# Nanobody side-chain swaps against a DUF86 protein

The target was a DUF86 domain-containing protein from Bacillota, and the binder was a 126-residue nanobody. All structures and effects described here were predicted by computation and judged at the interface, with nothing measured.

Target sequence: MKEHERNARILSSIISYCEQIDTTVRHFGKEYKIFLNNPIYRNAVSLCILQIGEQVGHLSDNFKLLHKEIPWRDIKLMRNIVAHRYGTVDHSITWDVVENDIPALEAFCRNILKKES

Starting nanobody: DVQLVESGGGLVQAGGSLRVSCAASGRTDDIAATGWFRQAPGKEREFVAAIRWSTDSTYYADSVKGRFTISRDSAKNTVYLQMNSLKPEDTAVYYCAATEYVSLNDEKVLKHADYWGQGTQVTVSS

Predicted structure:
Amino acid sequence: MKEHERNARILSSIISYCEQIDTTVRHFGKEYKIFLNNPIYRNAVSLCILQIGEQVGHLSDNFKLLHKEIPWRDIKLMRNIVAHRYGTVDHSITWDVVENDIPALEAFCRNILKKES
Amino acid sequence: DVQLVESGGGLVQAGGSLRVSCAASGRTDDIAATGWFRQAPGKEREFVAAIRWSTDSTYYADSVKGRFTISRDSAKNTVYLQMNSLKPEDTAVYYCAATEYVSLNDEKVLKHADYWGQGTQVTVSS
Repeated sequence: MKEHERNARILSSIISYCEQIDTTVRHFGKEYKIFLNNPIYRNAVSLCILQIGEQVGHLSDNFKLLHKEIPWRDIKLMRNIVAHRYGTVDHSITWDVVENDIPALEAFCRNILKKES
Repeated sequence: DVQLVESGGGLVQAGGSLRVSCAASGRTDDIAATGWFRQAPGKEREFVAAIRWSTDSTYYADSVKGRFTISRDSAKNTVYLQMNSLKPEDTAVYYCAATEYVSLNDEKVLKHADYWGQGTQVTVSS
């Protein structure tokens, strides 16, 4: 019960960060050149990616076992693209995450919440 | 950080088999994928095989499909490349590589590597 409610709140938070990324993209423009040339745009997206990684780390192990089809480890490690320890962030990789991974992640989370409601 | 150490290289006859190993140590919880590249003298380093740690999904260059098998021992943080039906053109230094991130939807898991090993020589004689 409490674990189920906590996991649902975590998924809702992840969805919220995905929606914030989408809102940011619609505001500034869906083009890599715009993203590359605007640090405010990049910082807004990067913060959301960091938070998504943190939220995934709070999901219970039992929950992740129930949803083995989702690459939870890869989602958790998504933050590494913006938290690089030995060099500068490769903005083209961040943009690939925005275009390809964020929509997939949002769909994963929404499908889980729909089935378990 | 992450350290990668290759082993198992050597000299082998054409048609033979060899297994190379890559042991990872350090912050291995940050590894998303491990794989192998190779570089023959005078040539560019080329992708050989990769394994995604989350799913154990495997990926191969066309030149090695059906002959090479990548696998992982998660308990030892070690990745293996079993090389069968070896040809002289497989002669190269084989480098282990690892990355801290892979795309959720991308089958090209090692476009950019964050960590590299020192390499191990594989020589296939005719």

Numbering runs sequentially along each chain, without an antibody scheme. Residues belong to the nanobody unless labelled as the target's.

The starting design sat on a largely helical surface. CDR1 made backbone hydrogen bonds to target Arg73, while Arg52 and Ser54 in CDR2 held target Asp74. In CDR3, Tyr101 covered target Ile81, Ile93 and Val97, and Leu104 lay against target Ile75 and Met78. Both, along with Ser103, hydrogen-bonded to target Asp101.

## Ile31Val/Ala32Val/Lys108Asn/His112Tyr

Ile31's backbone bonded to target Arg73, Ala32 grazed target Asp74 and Leu77, Lys108 had no stable partner, and His112 rested on target Ile93.

The predicted effect was positive, and all four swaps were kept. Tyr112 retained target Ile93 and added packing and a hydrogen bond with target Asp96, plausibly through its longer reach. Val32 settled against target Asp74, and Asp114 gained a salt bridge to target Arg85, so no single swap can take the credit.

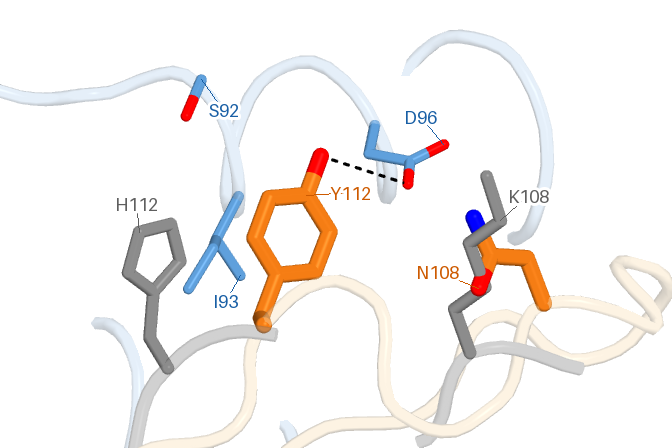
His112Tyr and Lys108Asn with target Ser92, Ile93 and Asp96, showing old side chains in gray, new ones in orange and target residues in blue. The close-ups each come from a single predicted structure, whose polar contacts are dashed; the description keeps to bonds found in a majority of the models.

## Asn105Thr

Asn105 only brushed target Asn100 and Ala104.

This mutant was predicted to bind better and became the best design so far. Thr105 also made only glancing contact, now including target Asp101, so the contacts do not explain the gain.

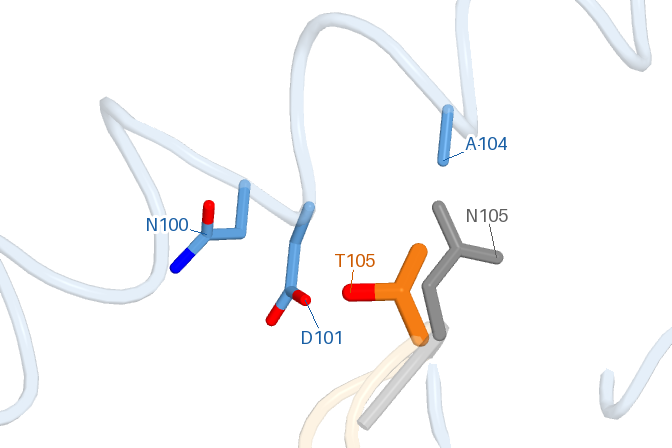
Asn105Thr beside target Asn100, Asp101 and Ala104.

## Arg27Lys/Tyr101Leu/Leu104Tyr/Asp114Ser

Arg27 grazed target His84 and Asp114 paired with target Arg85. Tyr101 and Leu104 occupied their hydrophobic patches on either side of target Asp101.

The predicted effect was neutral, and the swaps were dropped. Leu101 lost the hydrogen bond and shifted toward target Asn80 and His84, while Ser114 lost the salt bridge. Tyr104 gave up target Met78 but reached target Pro71 and bonded to the backbone of target Leu105. Gains and losses may have cancelled.

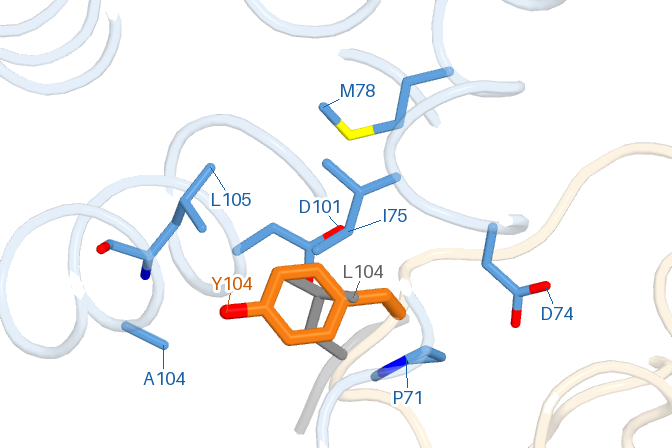
Leu104Tyr among target Pro71, Ile75, Met78, Asp101 and Leu105.

## Glu107Asn

Glu107, in CDR3, had no lasting contact with the target.

Predicted binding was essentially unchanged, and the swap was not kept. Asn107 made no contact either, suggesting that charge here mattered little.

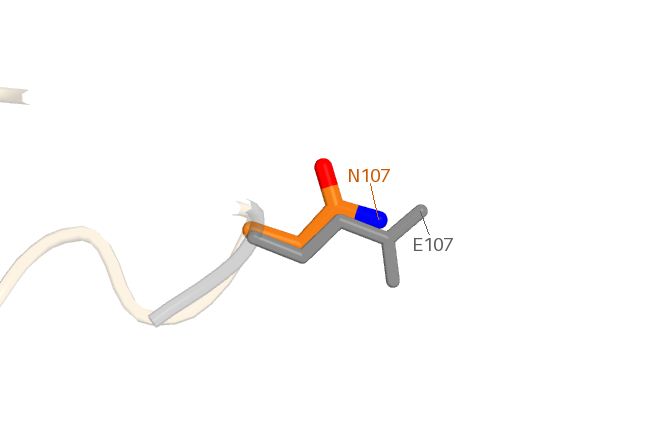
Glu107Asn, with no target residue close enough to draw.

## Thr99Pro/Tyr112His/Ala113Val/Asp114Asn

Thr99 and Ala113 lacked stable contacts. Tyr112 engaged target Ile93 and Asp96, and Asp114 paired with target Arg85.

Against the best design so far, this mutant was predicted to bind worse. His112 kept only target Ile93, and neutral Asn114 lost the salt bridge. Those losses may have contributed, as may proline's constraint on the loop.

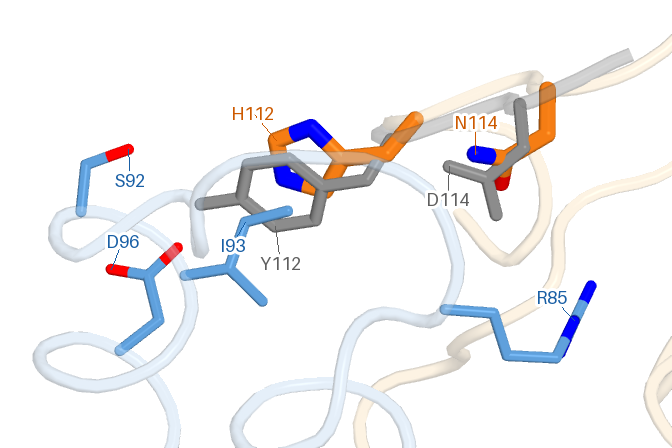
Tyr112His and Asp114Asn near target Arg85, Ile93 and Asp96.

## Asp30Asn/Ser54His/Tyr112His/Asp114Asn

Asp30 hydrogen-bonded to target Asn80 and Ser54 to target Asp74. Tyr112 and Asp114 held target Asp96 and Arg85, respectively.

The predicted effect was strongly negative. His112 managed to bond to target Asp96, but the other three positions lost their polar links. His54 leaned on target Arg73, and Arg52 stopped packing against target Asp74, suggesting that a bulky ring disturbed CDR2's grip.

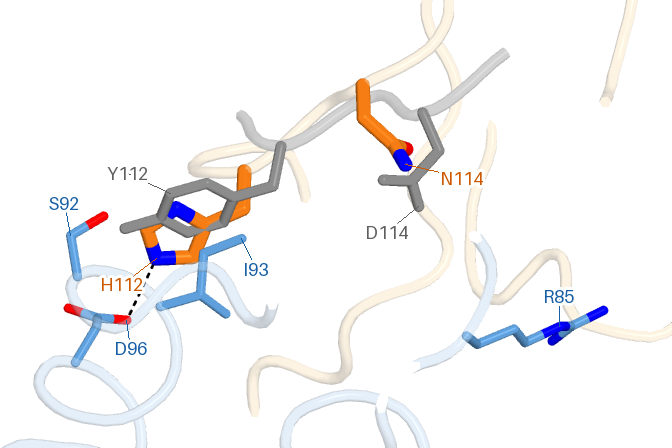
Tyr112His and Asp114Asn with target Arg85, Ser92, Ile93 and Asp96.

## Thr99Ala/Asp106Lys/Ala113Val

None of these CDR3 residues touched the target consistently.

Together the swaps had a positive predicted effect and were carried forward. The replacements made no stable contacts themselves, but Arg52, Thr105 and Tyr112 gained packing on target Pro71, Asn100 and Ser92, respectively. The loop may have settled differently, or lysine may have suited a surface bearing target Asp96 and Asp101.

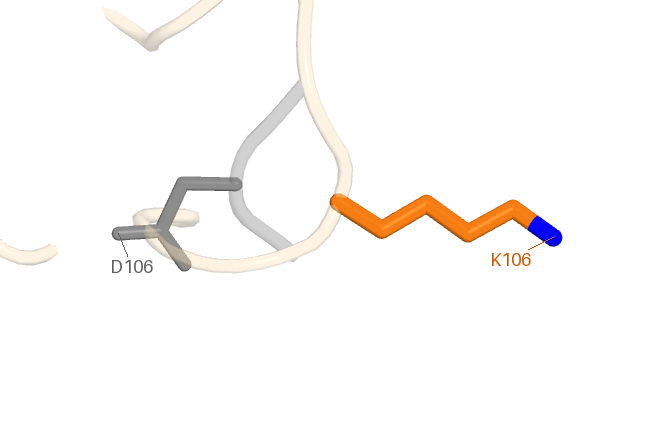
Asp106Lys, with no target residue within drawing range.

## Trp53Leu/Asp56Gly/Tyr112His/Val113Ile

Trp53 skimmed target Arg73, while Asp56 and Val113 had no steady partners. Tyr112 spanned target Ser92, Ile93 and Asp96.

Predicted binding got worse. His112 still bonded to target Asp96 but packed only on target Ile93, and Leu53 lost touch with the target. Smaller side chains probably covered less surface.

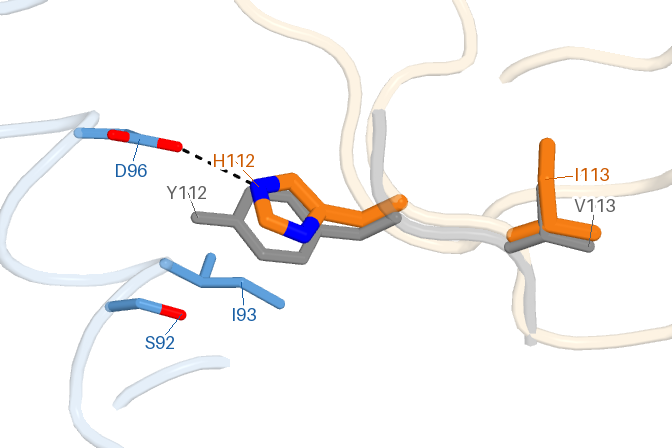
Tyr112His and Val113Ile by target Ser92, Ile93 and Asp96.

## Thr28Val/Leu104Phe/Lys111Asp/Tyr112Pro

Thr28 grazed target Arg73, and Leu104 lay on target Ile75 and Met78. Lys111 formed a salt bridge with target Asp96, to which Tyr112 also bonded.

This mutant was predicted to bind much worse. Phe104 reached target Pro71, Leu105 and Phe108 but left Met78. Asp111 and Pro112 both lost target Asp96, although Lys106 picked it up. Placing an acid near that carboxylate while removing tyrosine's hydroxyl was probably costly.

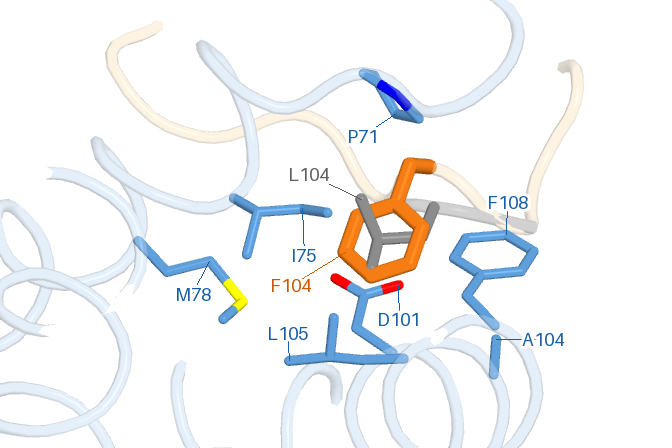
Leu104Phe among target Ile75, Met78, Leu105 and Phe108.

## Asp30Gly/Val102Ile/Glu107Asn/Val109Phe

Asp30 hydrogen-bonded to target Asn80, while the other three residues had no persistent contacts.

The predicted effect was positive, making this the best design so far. Gly30 gave up the hydrogen bond, the other replacements stayed clear of the target, and Lys106 took over packing on target Asn100 from Thr105. These contacts offer no clear explanation.

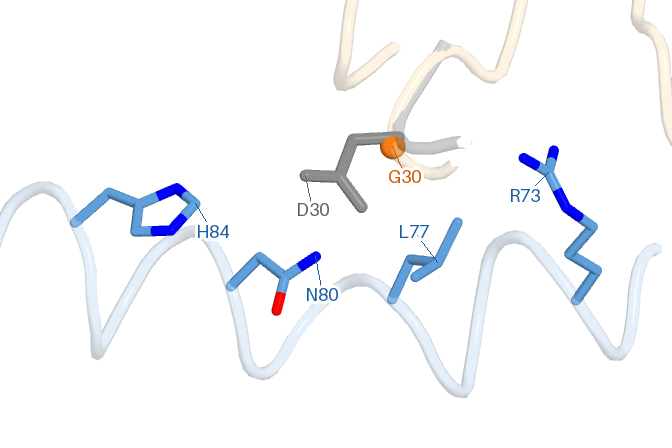
Asp30Gly near target Arg73, Leu77, Asn80 and His84.

## Thr55Val/Ser103Arg/Leu104Val/Tyr112Arg

Thr55 rested on target Pro71, and Ser103 bonded to target Asp101. Leu104 covered target Ile75 and Met78, and Tyr112 held target Ile93 and Asp96.

A large negative effect was predicted. Arg103 left target Asp101 for Asp96, which Lys111 and Arg112 no longer held. Val104 lost target Ile75 and Met78, probably being too short. The new salt bridge apparently could not compensate.

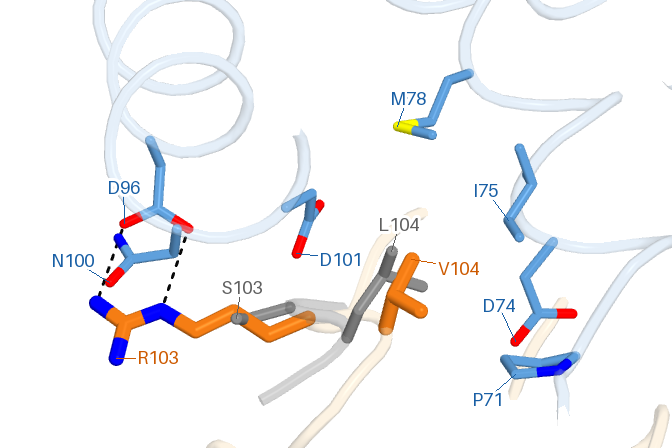
Leu104Val and Ser103Arg with target Ile75, Met78, Asp96 and Asp101.

## Gly30Asp/Thr34Met/Tyr112His/Asp114Asn

Gly30 brushed target Arg73 and Leu77, Thr34 had no stable contact, and Asp114 now only grazed target Arg85. Tyr112 packed on target Ile93 and Asp96.

The combination was predicted to bind worse. Asp30 regained its bond to target Asn80, but His112 lost packing on target Asp96 while still bonding to it. Every mutant restoring His112 had fared worse, which suggests a preference for tyrosine, though none isolated the swap.

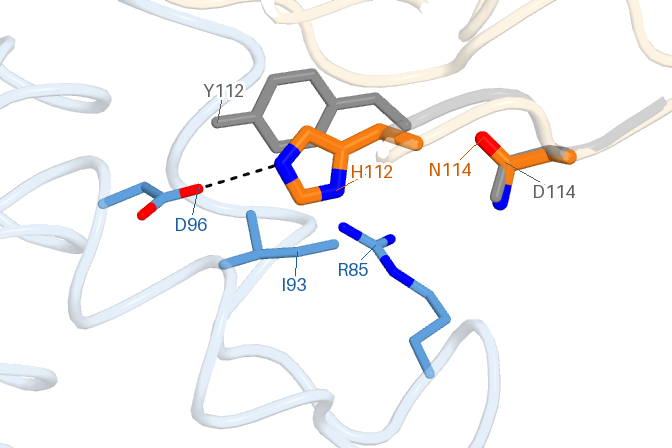
Tyr112His and Asp114Asn alongside target Arg85, Ile93 and Asp96.

## Asp29Glu/Val31Glu/Leu104Tyr

Asp29 and Val31 bonded to target Arg73 through their backbones, and Leu104 sat on target Ile75 and Met78.

Here the predicted effect was sharply negative. The backbone bonds survived, and Tyr104 again traded target Met78 for Pro71 and Leu105. Since Tyr104 had appeared in a neutral mutant, the glutamates are suspects, although the contacts show no obvious fault.

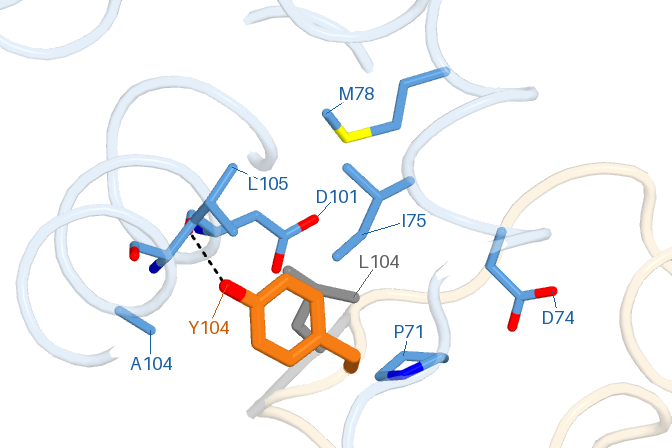
Leu104Tyr beside target Pro71, Ile75, Met78 and Leu105.

## Asp29Tyr/Ser54Glu/Leu104Asn/Thr105Ser

Asp29's backbone held target Arg73, and Ser54 bonded to target Asp74. Leu104 covered its hydrophobic patch, while Thr105 skimmed target Asn100, Asp101 and Ala104.

Predicted binding was far worse. Asn104 kept only its backbone bond to target Asp101, and Glu54 lost the bond to target Asp74. A polar residue on a greasy patch and an acid beside an acid were both plausible causes.

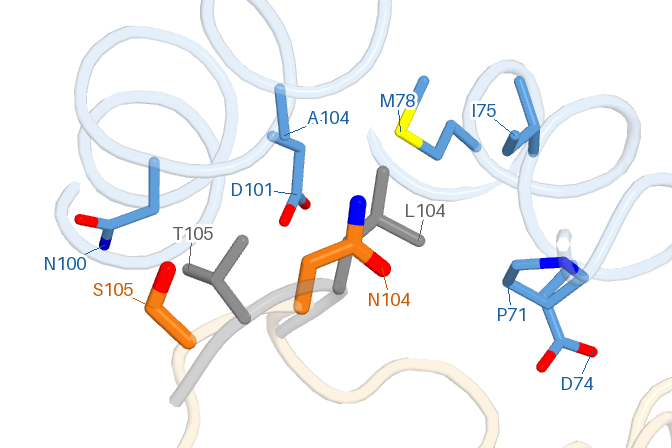
Leu104Asn and Thr105Ser near target Ile75, Met78, Asn100 and Asp101.

## Arg52His

Arg52 packed on target Pro71 and Asp74 and formed a salt bridge with the latter.

With this swap alone, the nanobody was predicted to bind much worse. His52 still touched and hydrogen-bonded to target Asp74, but lost the salt bridge and target Pro71. A shorter, mostly neutral side chain apparently could not replace arginine's charge and reach.

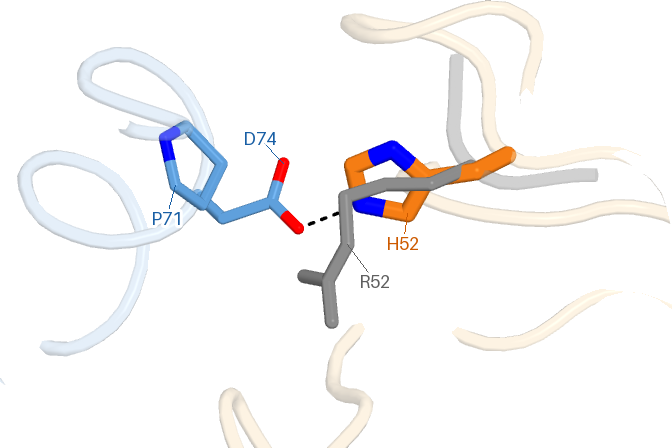
Arg52His next to target Pro71 and Asp74.

## Gly30Asp/Ile102Phe/Leu110Gly/Asp114Asn

Gly30 lightly touched target Arg73 and Leu77, and Asp114 grazed target Arg85. Ile102 and Leu110 had no stable partners.

No real change in binding was predicted, and the swaps were dropped. Asp30 again bonded to target Asn80, while the other replacements made no steady contact. These positions seemed fairly tolerant.

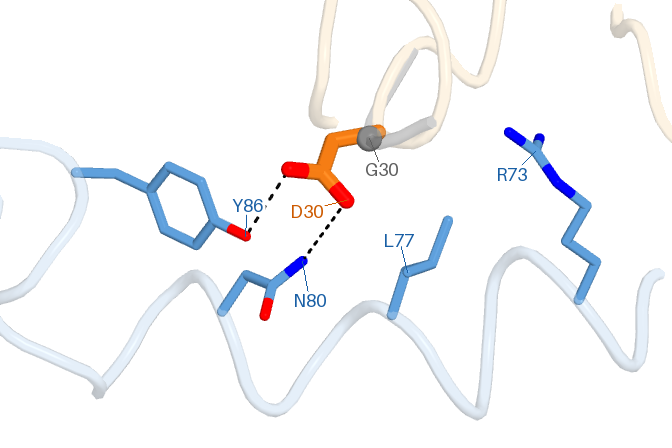
Gly30Asp with target Arg73, Leu77, Asn80 and Tyr86.

## The final design and what the target favors

The best design overall was the tenth mutant, which also carried the swaps from the first, second and seventh. It was predicted to bind far better than the start, with a confidently modelled interface.

Final nanobody: DVQLVESGGGLVQAGGSLRVSCAASGRTDGVVATGWFRQAPGKEREFVAAIRWSTDSTYYADSVKGRFTISRDSAKNTVYLQMNSLKPEDTAVYYCAAAEYISLTKNNFLKYVDYWGQGTQVTVSS

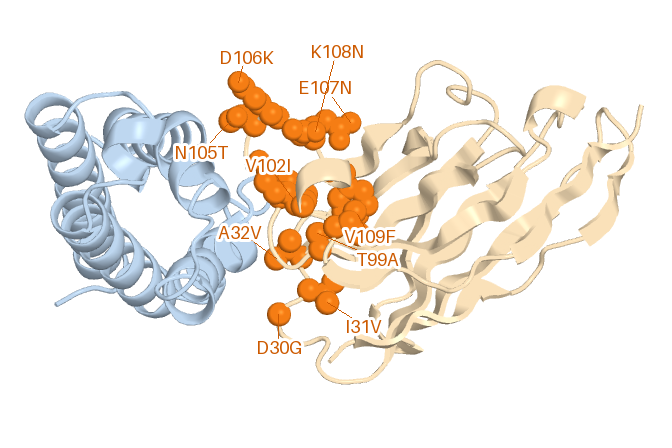
The final complex, with the target in pale blue, the nanobody in pale orange and side chains that differ from the start as orange spheres.

The predictions favor a long, positive side chain at 52 for target Asp74, the clearest requirement from a single swap. They also favor a small hydrogen-bonding residue at 54, with CDR1's backbone holding target Arg73.

In CDR3, the favored arrangement has Tyr101, Ser103 and the backbone of 104 bonding to target Asp101. Tyr101 also covers target Ile81, Ile93 and Val97, though one neutral mutant did without it. Leucine at 104 suits target Ile75 and Met78, and tyrosine at 112 spans target Ile93 and Asp96, supported by Lys111. Threonine is preferred over asparagine at 105.

The predictions argue against histidine at 52. Less certainly, because these swaps came in groups, they disfavor bulk or negative charge at 54, short or polar residues at 104, an acid at 111, glutamates at 29 and 31, and replacing Tyr112.